The target is an SH3b domain-containing protein from Microbacterium: MVPSVPDATTVDPAYQLQANLVVTAYKICTGLNGYRTKLGALPESLTVSDDGRISGPGGTLSVVLPAYMRISYVPNAPDGTAYVTVADSESGMAMSCVKSGEQGWIANN

The starting design is a 69-residue minibinder: SLKGFSPEDKIIVVFYLLRQGEKKKIIRRAKSILRSISKKDIKETKEDAKKNLNLNDEEIWKIIEELIQ

Folding the sequences together gives this model.
């Protein structure tokens, strides 16, 4: 039993919300990689404006966070990795990306 | 069914799906998404996706190319 694409794929609205979460999380993660490459380090913090712009001290990511999503950013976890978790309050789903470069996407709550 | 998604965004979703495996339902969904993108846009998106989005798993790109045949 490998529910890699749960029954939600047969319900267009739920699937649309999951796809938005996937794309948003991926773009945040790749944007943070770009930030690190350009500036030499991950941002120490992220700020989300009222209109969804996601910014660190050195600049703003190109992705805009939908109003029904929240992010949680841990730039330096005890294991030496960085985590970004993007949560979708309408579906109750969350996705994470892990900065250690290899492991990233968890499509669950 | 991915209204408002750019070709690039659709490719991100396809990669997410195909990383979960090649089960029949997953392949069907991925193919459905790919049908909504022209072959020209897929080809043009590949280079940007590899550079800017780190979507460079060539085995997945091989599957994508087979599905759009």
């Amino acid at each position: 039993m490998v529910p890699s694409v749960p029954d939600a794929t047969t319900v267009d609205p739920a699937y649309q919300l999951q796809a938005n979460l996937v794309v948003t999380a991926y773009k945040i993660c790749t944007g943070l990689n770009g930030y690190r490459t350009k500036l030499g380090a991950l941002p120490e913090s992220l700020t989300v404006s009222d209109d969804g712009r996601i910014s660190g001290p050195g600049g703003t990511l190109s992705v805009v966070l939908p109003a029904y999503m929240r992010i949680s950013y841990v730039p330096n976890a005890p294991d030496g990795t960085a985590y970004v978790t993007v949560a979708d309050s309408e579906s109750g789903m969350a996705m994470s990306c892990v900065k250690s470069g290899e492991q990233g996407w968890i499509a669950n709550n | 069914s991915l209204k408002g998604f750019s070709p690039e965004d659709k490719i991100i979703v396809v990669f997410y799906l195909l990383r979960q495996g090649e089960k029949k339902k997953i392949i069907r969904r991925a193919k459905s998404i790919l049908r909504s993108i022209s072959k020209k846009d897929i080809k043009e998106t590949k280079e940007d996706a590899k550079k800017n989005l780190n979507l460079n798993d060539e085995e997945i790109w091989k599957i994508i190319e087979e599905l759009i045949q």

The site runs along the target's helical residues from Y15 to N33, with strand residues such as M95 nearby. The binder meets it with its opening loop, its first helix, R29 in its second helix, and L53 and L55 around the end of its third. All structures and changes in binding here are computed, and none has been confirmed by measurement.

## Round 1: L2V and L53F

Would L2V with L53F hurt how the binder sticks? Yes, it is predicted to hurt. Binder L2 rests against target Y15 and A19, which the shorter valine only grazes. F53 reaches target K27 and T30 but loses leucine's packing and backbone hydrogen bond with target Y26, and the binder shifts.

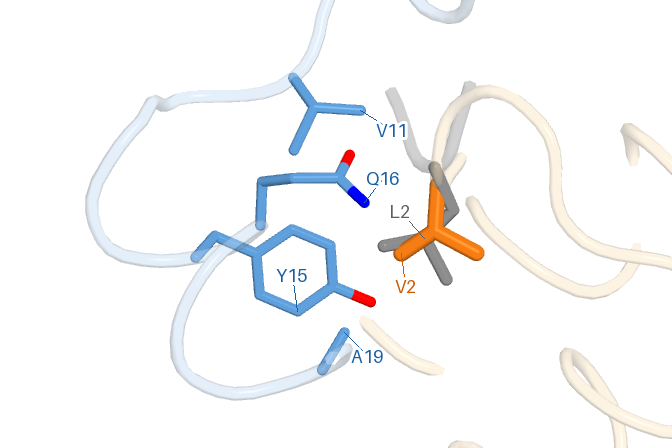
L2V near target Y15, Q16 and A19, with the old side chain gray, the new one orange and target residues blue. Each close-up shows one of several predicted models, with close polar atoms joined by dashes; only those that persist from model to model count as bonds in the text.

## Round 2: R29H and L55F

Is R29H with L55F affinity-enhancing, affinity-reducing or neutral? Affinity-reducing, by prediction. Histidine gives up arginine's packing on target Y15, perhaps for lack of reach. F55 still meets target Y26, but the binder moves, separating its L2 from target Y15 and breaking its L53 hydrogen bond.

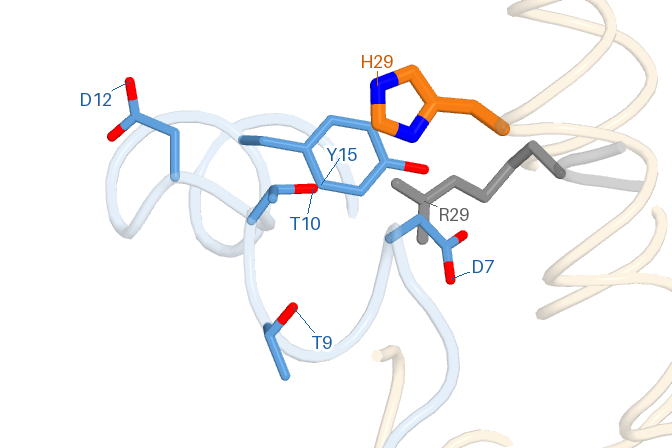
R29H near target D7 and Y15.

## Round 3: D9M and Q20F

Is D9M with Q20F worth pursuing? No, predicted binding is far worse. Binder D9 lies against target V23 and forms a salt bridge with K27, which uncharged methionine cannot do. Binder Q20 has no stable contact to lose. The variant cannot be placed reliably, so the missing charge is only a suspect.

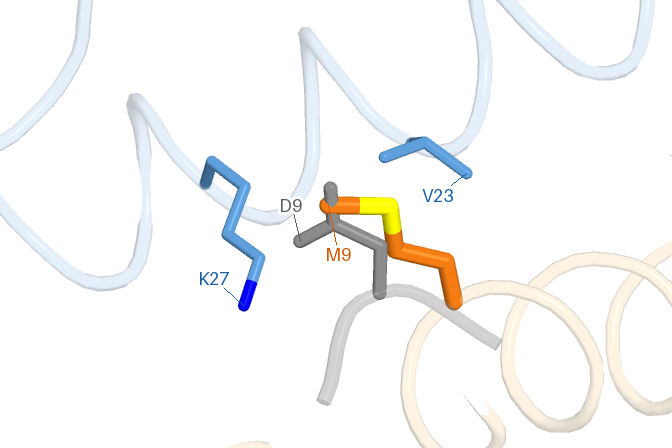
D9M with target V23 and K27.

## Round 4: F5N and L53F

Is F5N with L53F favourable or unfavourable? Unfavourable in the model. Small, polar asparagine abandons phenylalanine's patch on target A19, N20 and V23, while F53 again trades target Y26 for K27 and T30. The shifted binder gains hydrogen bonds from its Y16 and R19, apparently too little compensation.

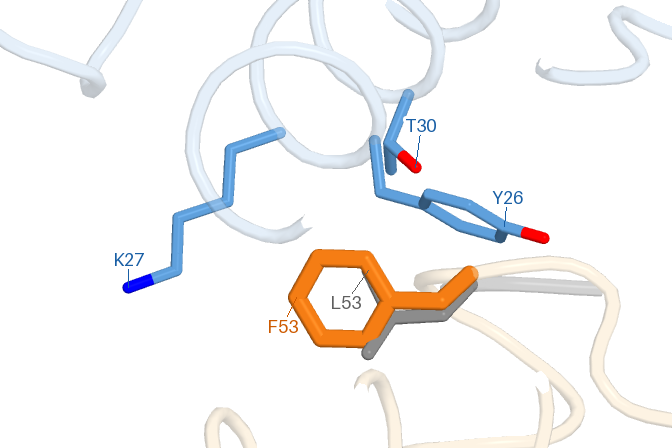
L53F near target Y26, K27 and T30, with the old binder laid onto the new pose.

## Round 5: Y16V and K23L

What is the predicted effect of Y16V with K23L? Negative. Binder Y16, in the first helix, spans target V22, M95 and A107, and valine keeps only the first two. Position 23 has no lasting contact either way, so losing the broad ring is the likelier cause.

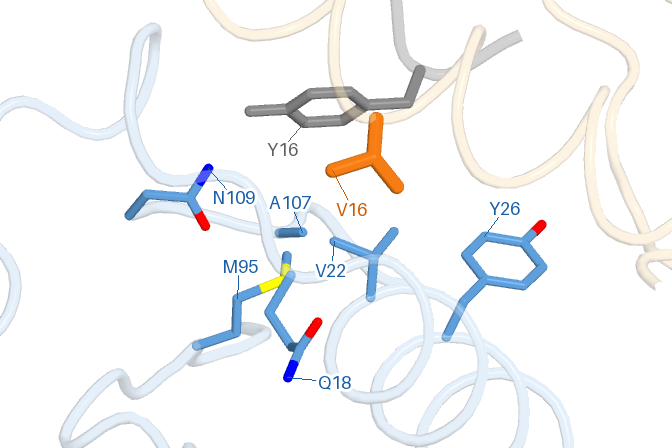
Y16V near target V22, M95 and A107.

## Round 6: E44D and N54E

Would E44D with N54E weaken binding? No, it is expected to help. Binder loop residue N54 only brushes target Y26. With the binder repositioned, the longer, charged glutamate packs against and hydrogen-bonds to target N33 and forms a salt bridge with K99. This plausibly explains the gain, since position 44 stays off the interface. Both substitutions carry forward.

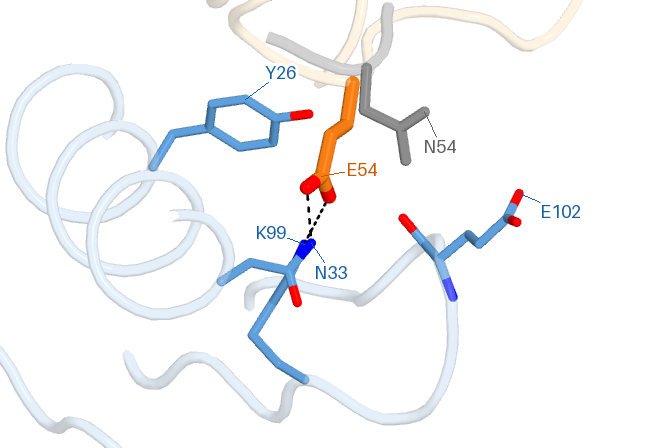
N54E near target Y26, N33 and K99.

## Round 7: L2A and I12T

Does L2A with I12T enhance affinity, reduce it or leave it alone? Predicted affinity falls sharply, and no dependable pose emerges. Binder L2 covers target Y15 and A19, while binder I12 nestles among target V23, Y26 and K27. Both replacements offer less nonpolar surface, and either could be responsible.

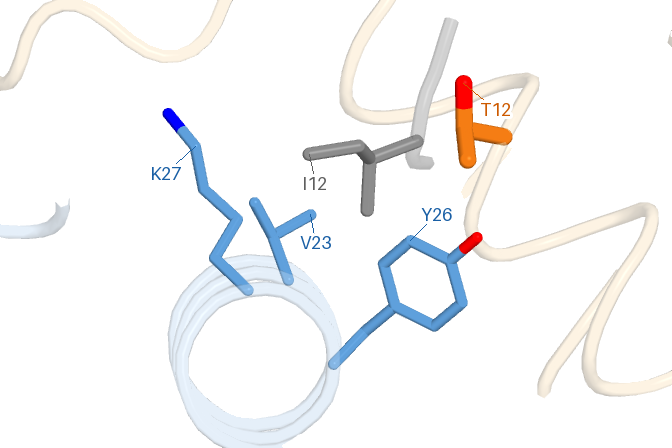
I12T with target V23, Y26 and K27.

## Round 8: Q20M and L55K

Does Q20M with L55K merit pursuing? No, it is modelled to bind far worse. Position 20 remains uninvolved, but lysine drops leucine's packing on target Y26, and binder L53 loses its hydrogen bond there too. A charged side chain may be a poor cover for that ring.

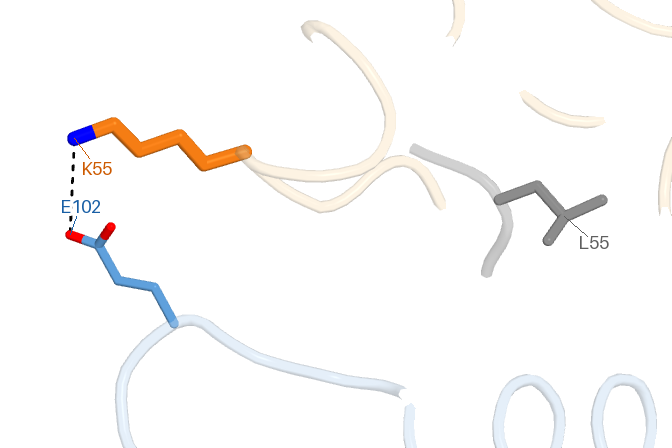
L55K near target E102, with the old binder laid onto the new pose.

## Round 9: Y16W and E66R

Would Y16W with E66R be favourable for binding? Yes, the prediction is favourable. Tryptophan keeps tyrosine's contacts with target V22 and M95, and its larger ring adds Q18 and I106. R66, in the fourth helix, makes no stable contact, though its share of the gain is unknown. Both join the best design so far.

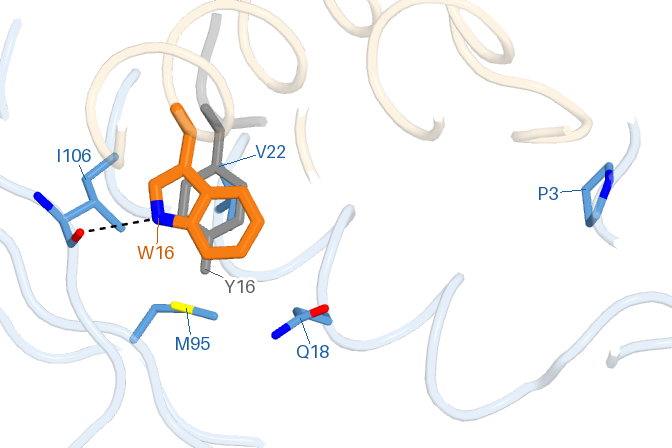
Y16W with target Q18, V22, M95 and I106.

## Round 10: L2N and D9E

What is the expected effect of L2N with D9E? Negative. E9 preserves the salt bridge to target K27. N2 hydrogen-bonds to target Y15 but leaves A19, and binder K3 and V13 lose their contacts with target Q16 and A19. A polar residue may anchor this loop less well than leucine.

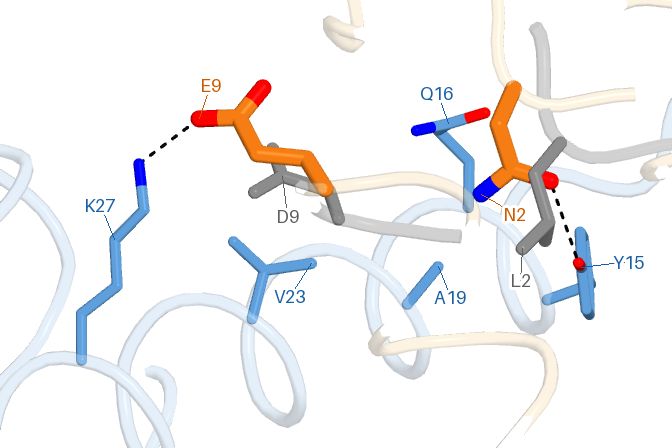
L2N and D9E with target Y15, Q16, A19, V23 and K27.

## Round 11: W16Y and I37M

Would W16Y with I37M hurt binding? No, the model suggests no real effect. Tyrosine loses target Q18 but holds V22, M95 and I106 and hydrogen-bonds to N108, while position 37 stays clear of the target. Either ring seems to serve, which cautions against crediting tryptophan alone in round 9. The best design so far keeps W16 and I37.

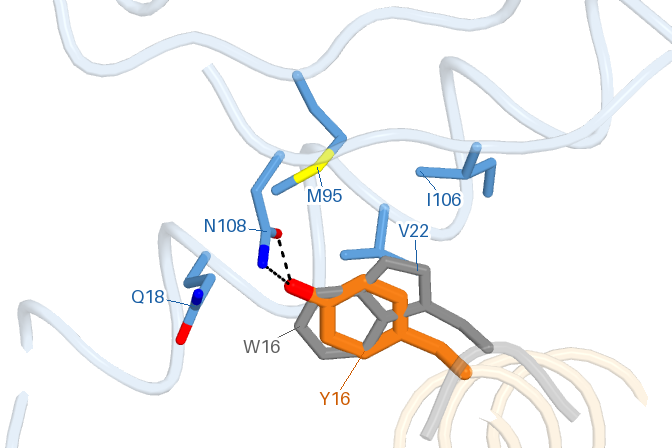
W16Y near target V22, M95, I106 and N108.

## Round 12: F5L and A30V

Is F5L with A30V enhancing, reducing or neutral for affinity? Enhancing, by prediction. Leucine only skims target A19, N20 and V23, where phenylalanine packs, and V30 in the second helix has no stable contact. Those contacts do not explain the gain. However, binder S1 now forms a backbone-to-backbone hydrogen bond with target T9, and binder L2 adds target Q16, so the opening loop may settle better. Both substitutions are kept.

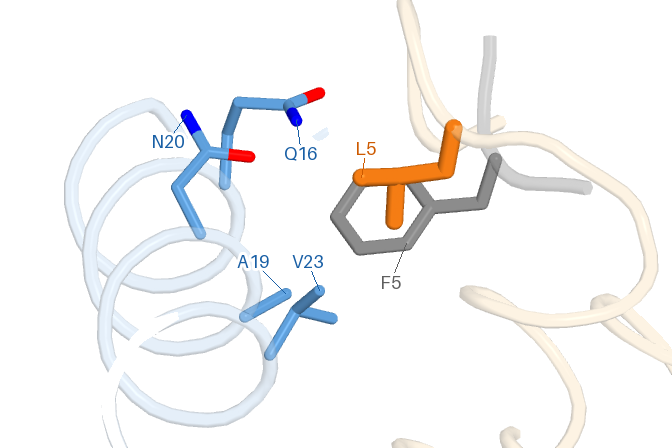
F5L near target A19, N20 and V23.

## Round 13: S1D and I12F

Is S1D with I12F worth taking further? No, computed binding is much weaker. D1 loses the backbone bond to target T9, and F12 exchanges target K27 for V22. Binder E54 also loses its hydrogen bond to target N33, and binder L55 leaves target Y26, suggesting that the bulkier ring may push that loop away.

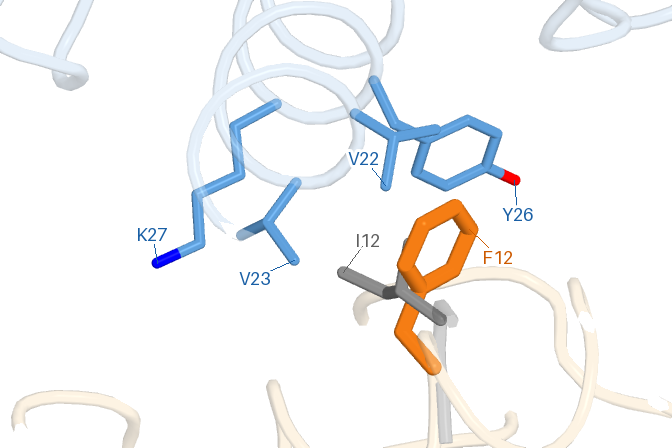
I12F with target V22, V23, Y26 and K27.

## Round 14: L2S and E54I

Is L2S with E54I favourable or unfavourable? Strongly unfavourable in the prediction. Serine gives up leucine's hold on target Y15, Q16 and A19, and the binder shifts, losing the backbone bonds of its S1 and K3. Isoleucine, with no side-chain group for hydrogen bonding, leaves target N33 for Y26 and G104.

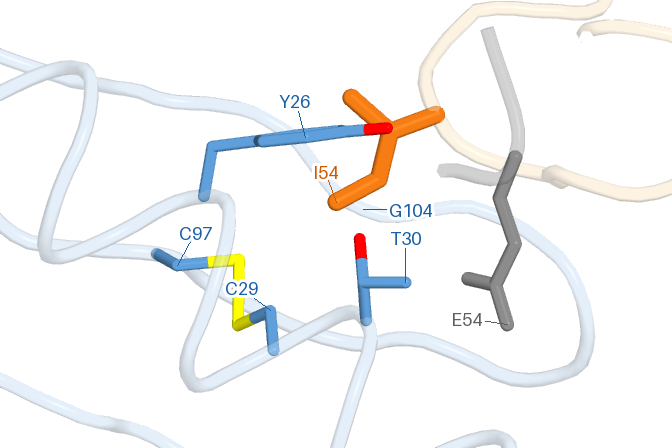
E54I near target Y26 and G104, with the old binder laid onto the new pose.

## Round 15: L2F and W16L

What does L2F with W16L do to predicted binding? The effect is strongly negative. F2 keeps leucine's partners and adds target A8, although binder S1 loses its bond to target T9. L16 leaves target Q18, V22 and M95 for Y26, again suggesting that this patch suits a broad aromatic ring.

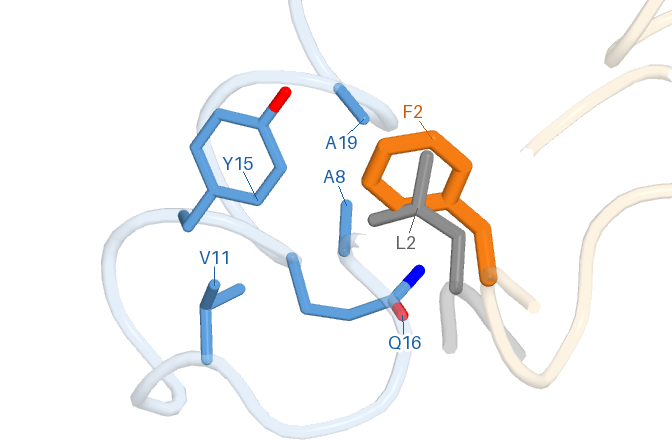
L2F with target A8, Y15, Q16 and A19.

## Round 16: W16Q and E54L

Would W16Q with E54L hurt binding? Yes, it is predicted to hurt badly. Glutamine touches target V22 and I106 but loses Q18 and M95. L54 packs against target Y26, C29, T30 and W105, yet forfeits the N33 hydrogen bond, and the backbone bonds of binder S1 and L53 disappear. New nonpolar contacts apparently cannot make up for these losses.

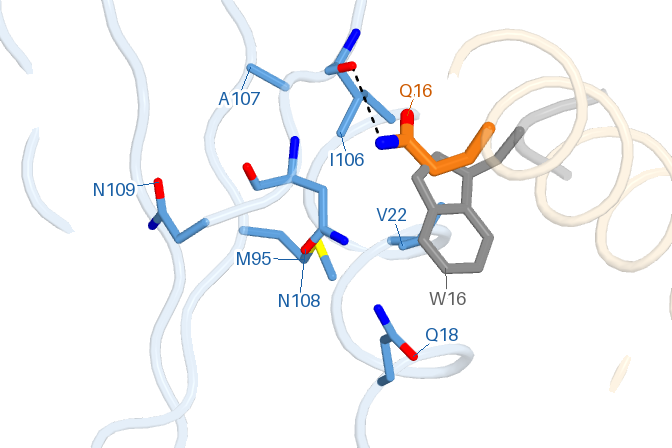
W16Q near target Q18, V22, M95 and I106.

## Round 17: D9N and L53D

Does D9N with L53D enhance affinity, reduce it or neither? It greatly reduces predicted affinity, leaving no trustworthy pose. Asparagine removes the charge that pairs with target K27, while aspartate puts a charge where leucine's backbone bonds to target Y26. Either could be the cause.

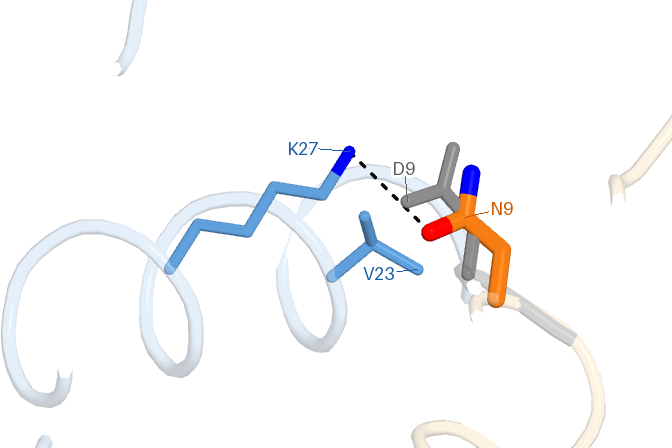
D9N with target V23 and K27.

## What this target wants

The best design overall comes from round 12. It carries F5L, Y16W, A30V, E44D, N54E and E66R, has a confidently modelled interface, and is predicted to bind far better than the start.

Its sequence is: SLKGLSPEDKIIVVFWLLRQGEKKKIIRRVKSILRSISKKDIKDTKEDAKKNLELNDEEIWKIIERLIQ

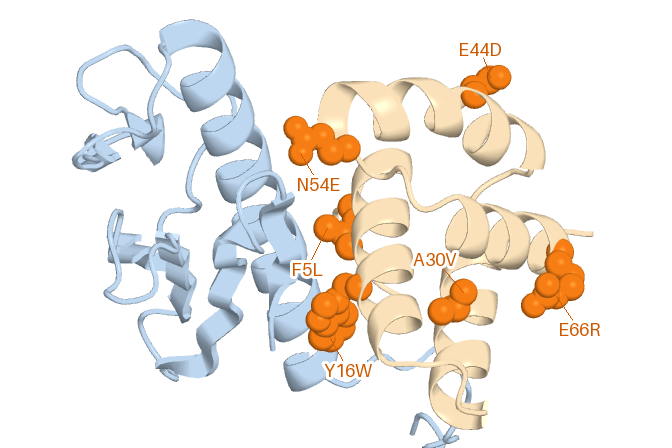
The final complex, with the target pale blue, the binder pale orange and side chains that differ from the start as orange spheres.

Because substitutions come in pairs, each preference is an inference. At the centre, the predictions favour tryptophan or tyrosine at binder position 16 over target V22 and M95, isoleucine at 12 against target V23, Y26 and K27, and an acidic residue at 9 for target K27.

At one end, they favour binder L2 on target Y15, Q16 and A19, supported by backbone bonds from binder S1 and K3 and by packing from binder V13 and R29. Leucine suffices at position 5. At the other end, they favour binder L53 and L55 beside target Y26, and binder E54 reaching target N33.

They argue against replacing binder L2 or I12, removing the ring at 16 or the charge at 9, making 54 nonpolar, or placing a charge or phenylalanine at 53 or 55.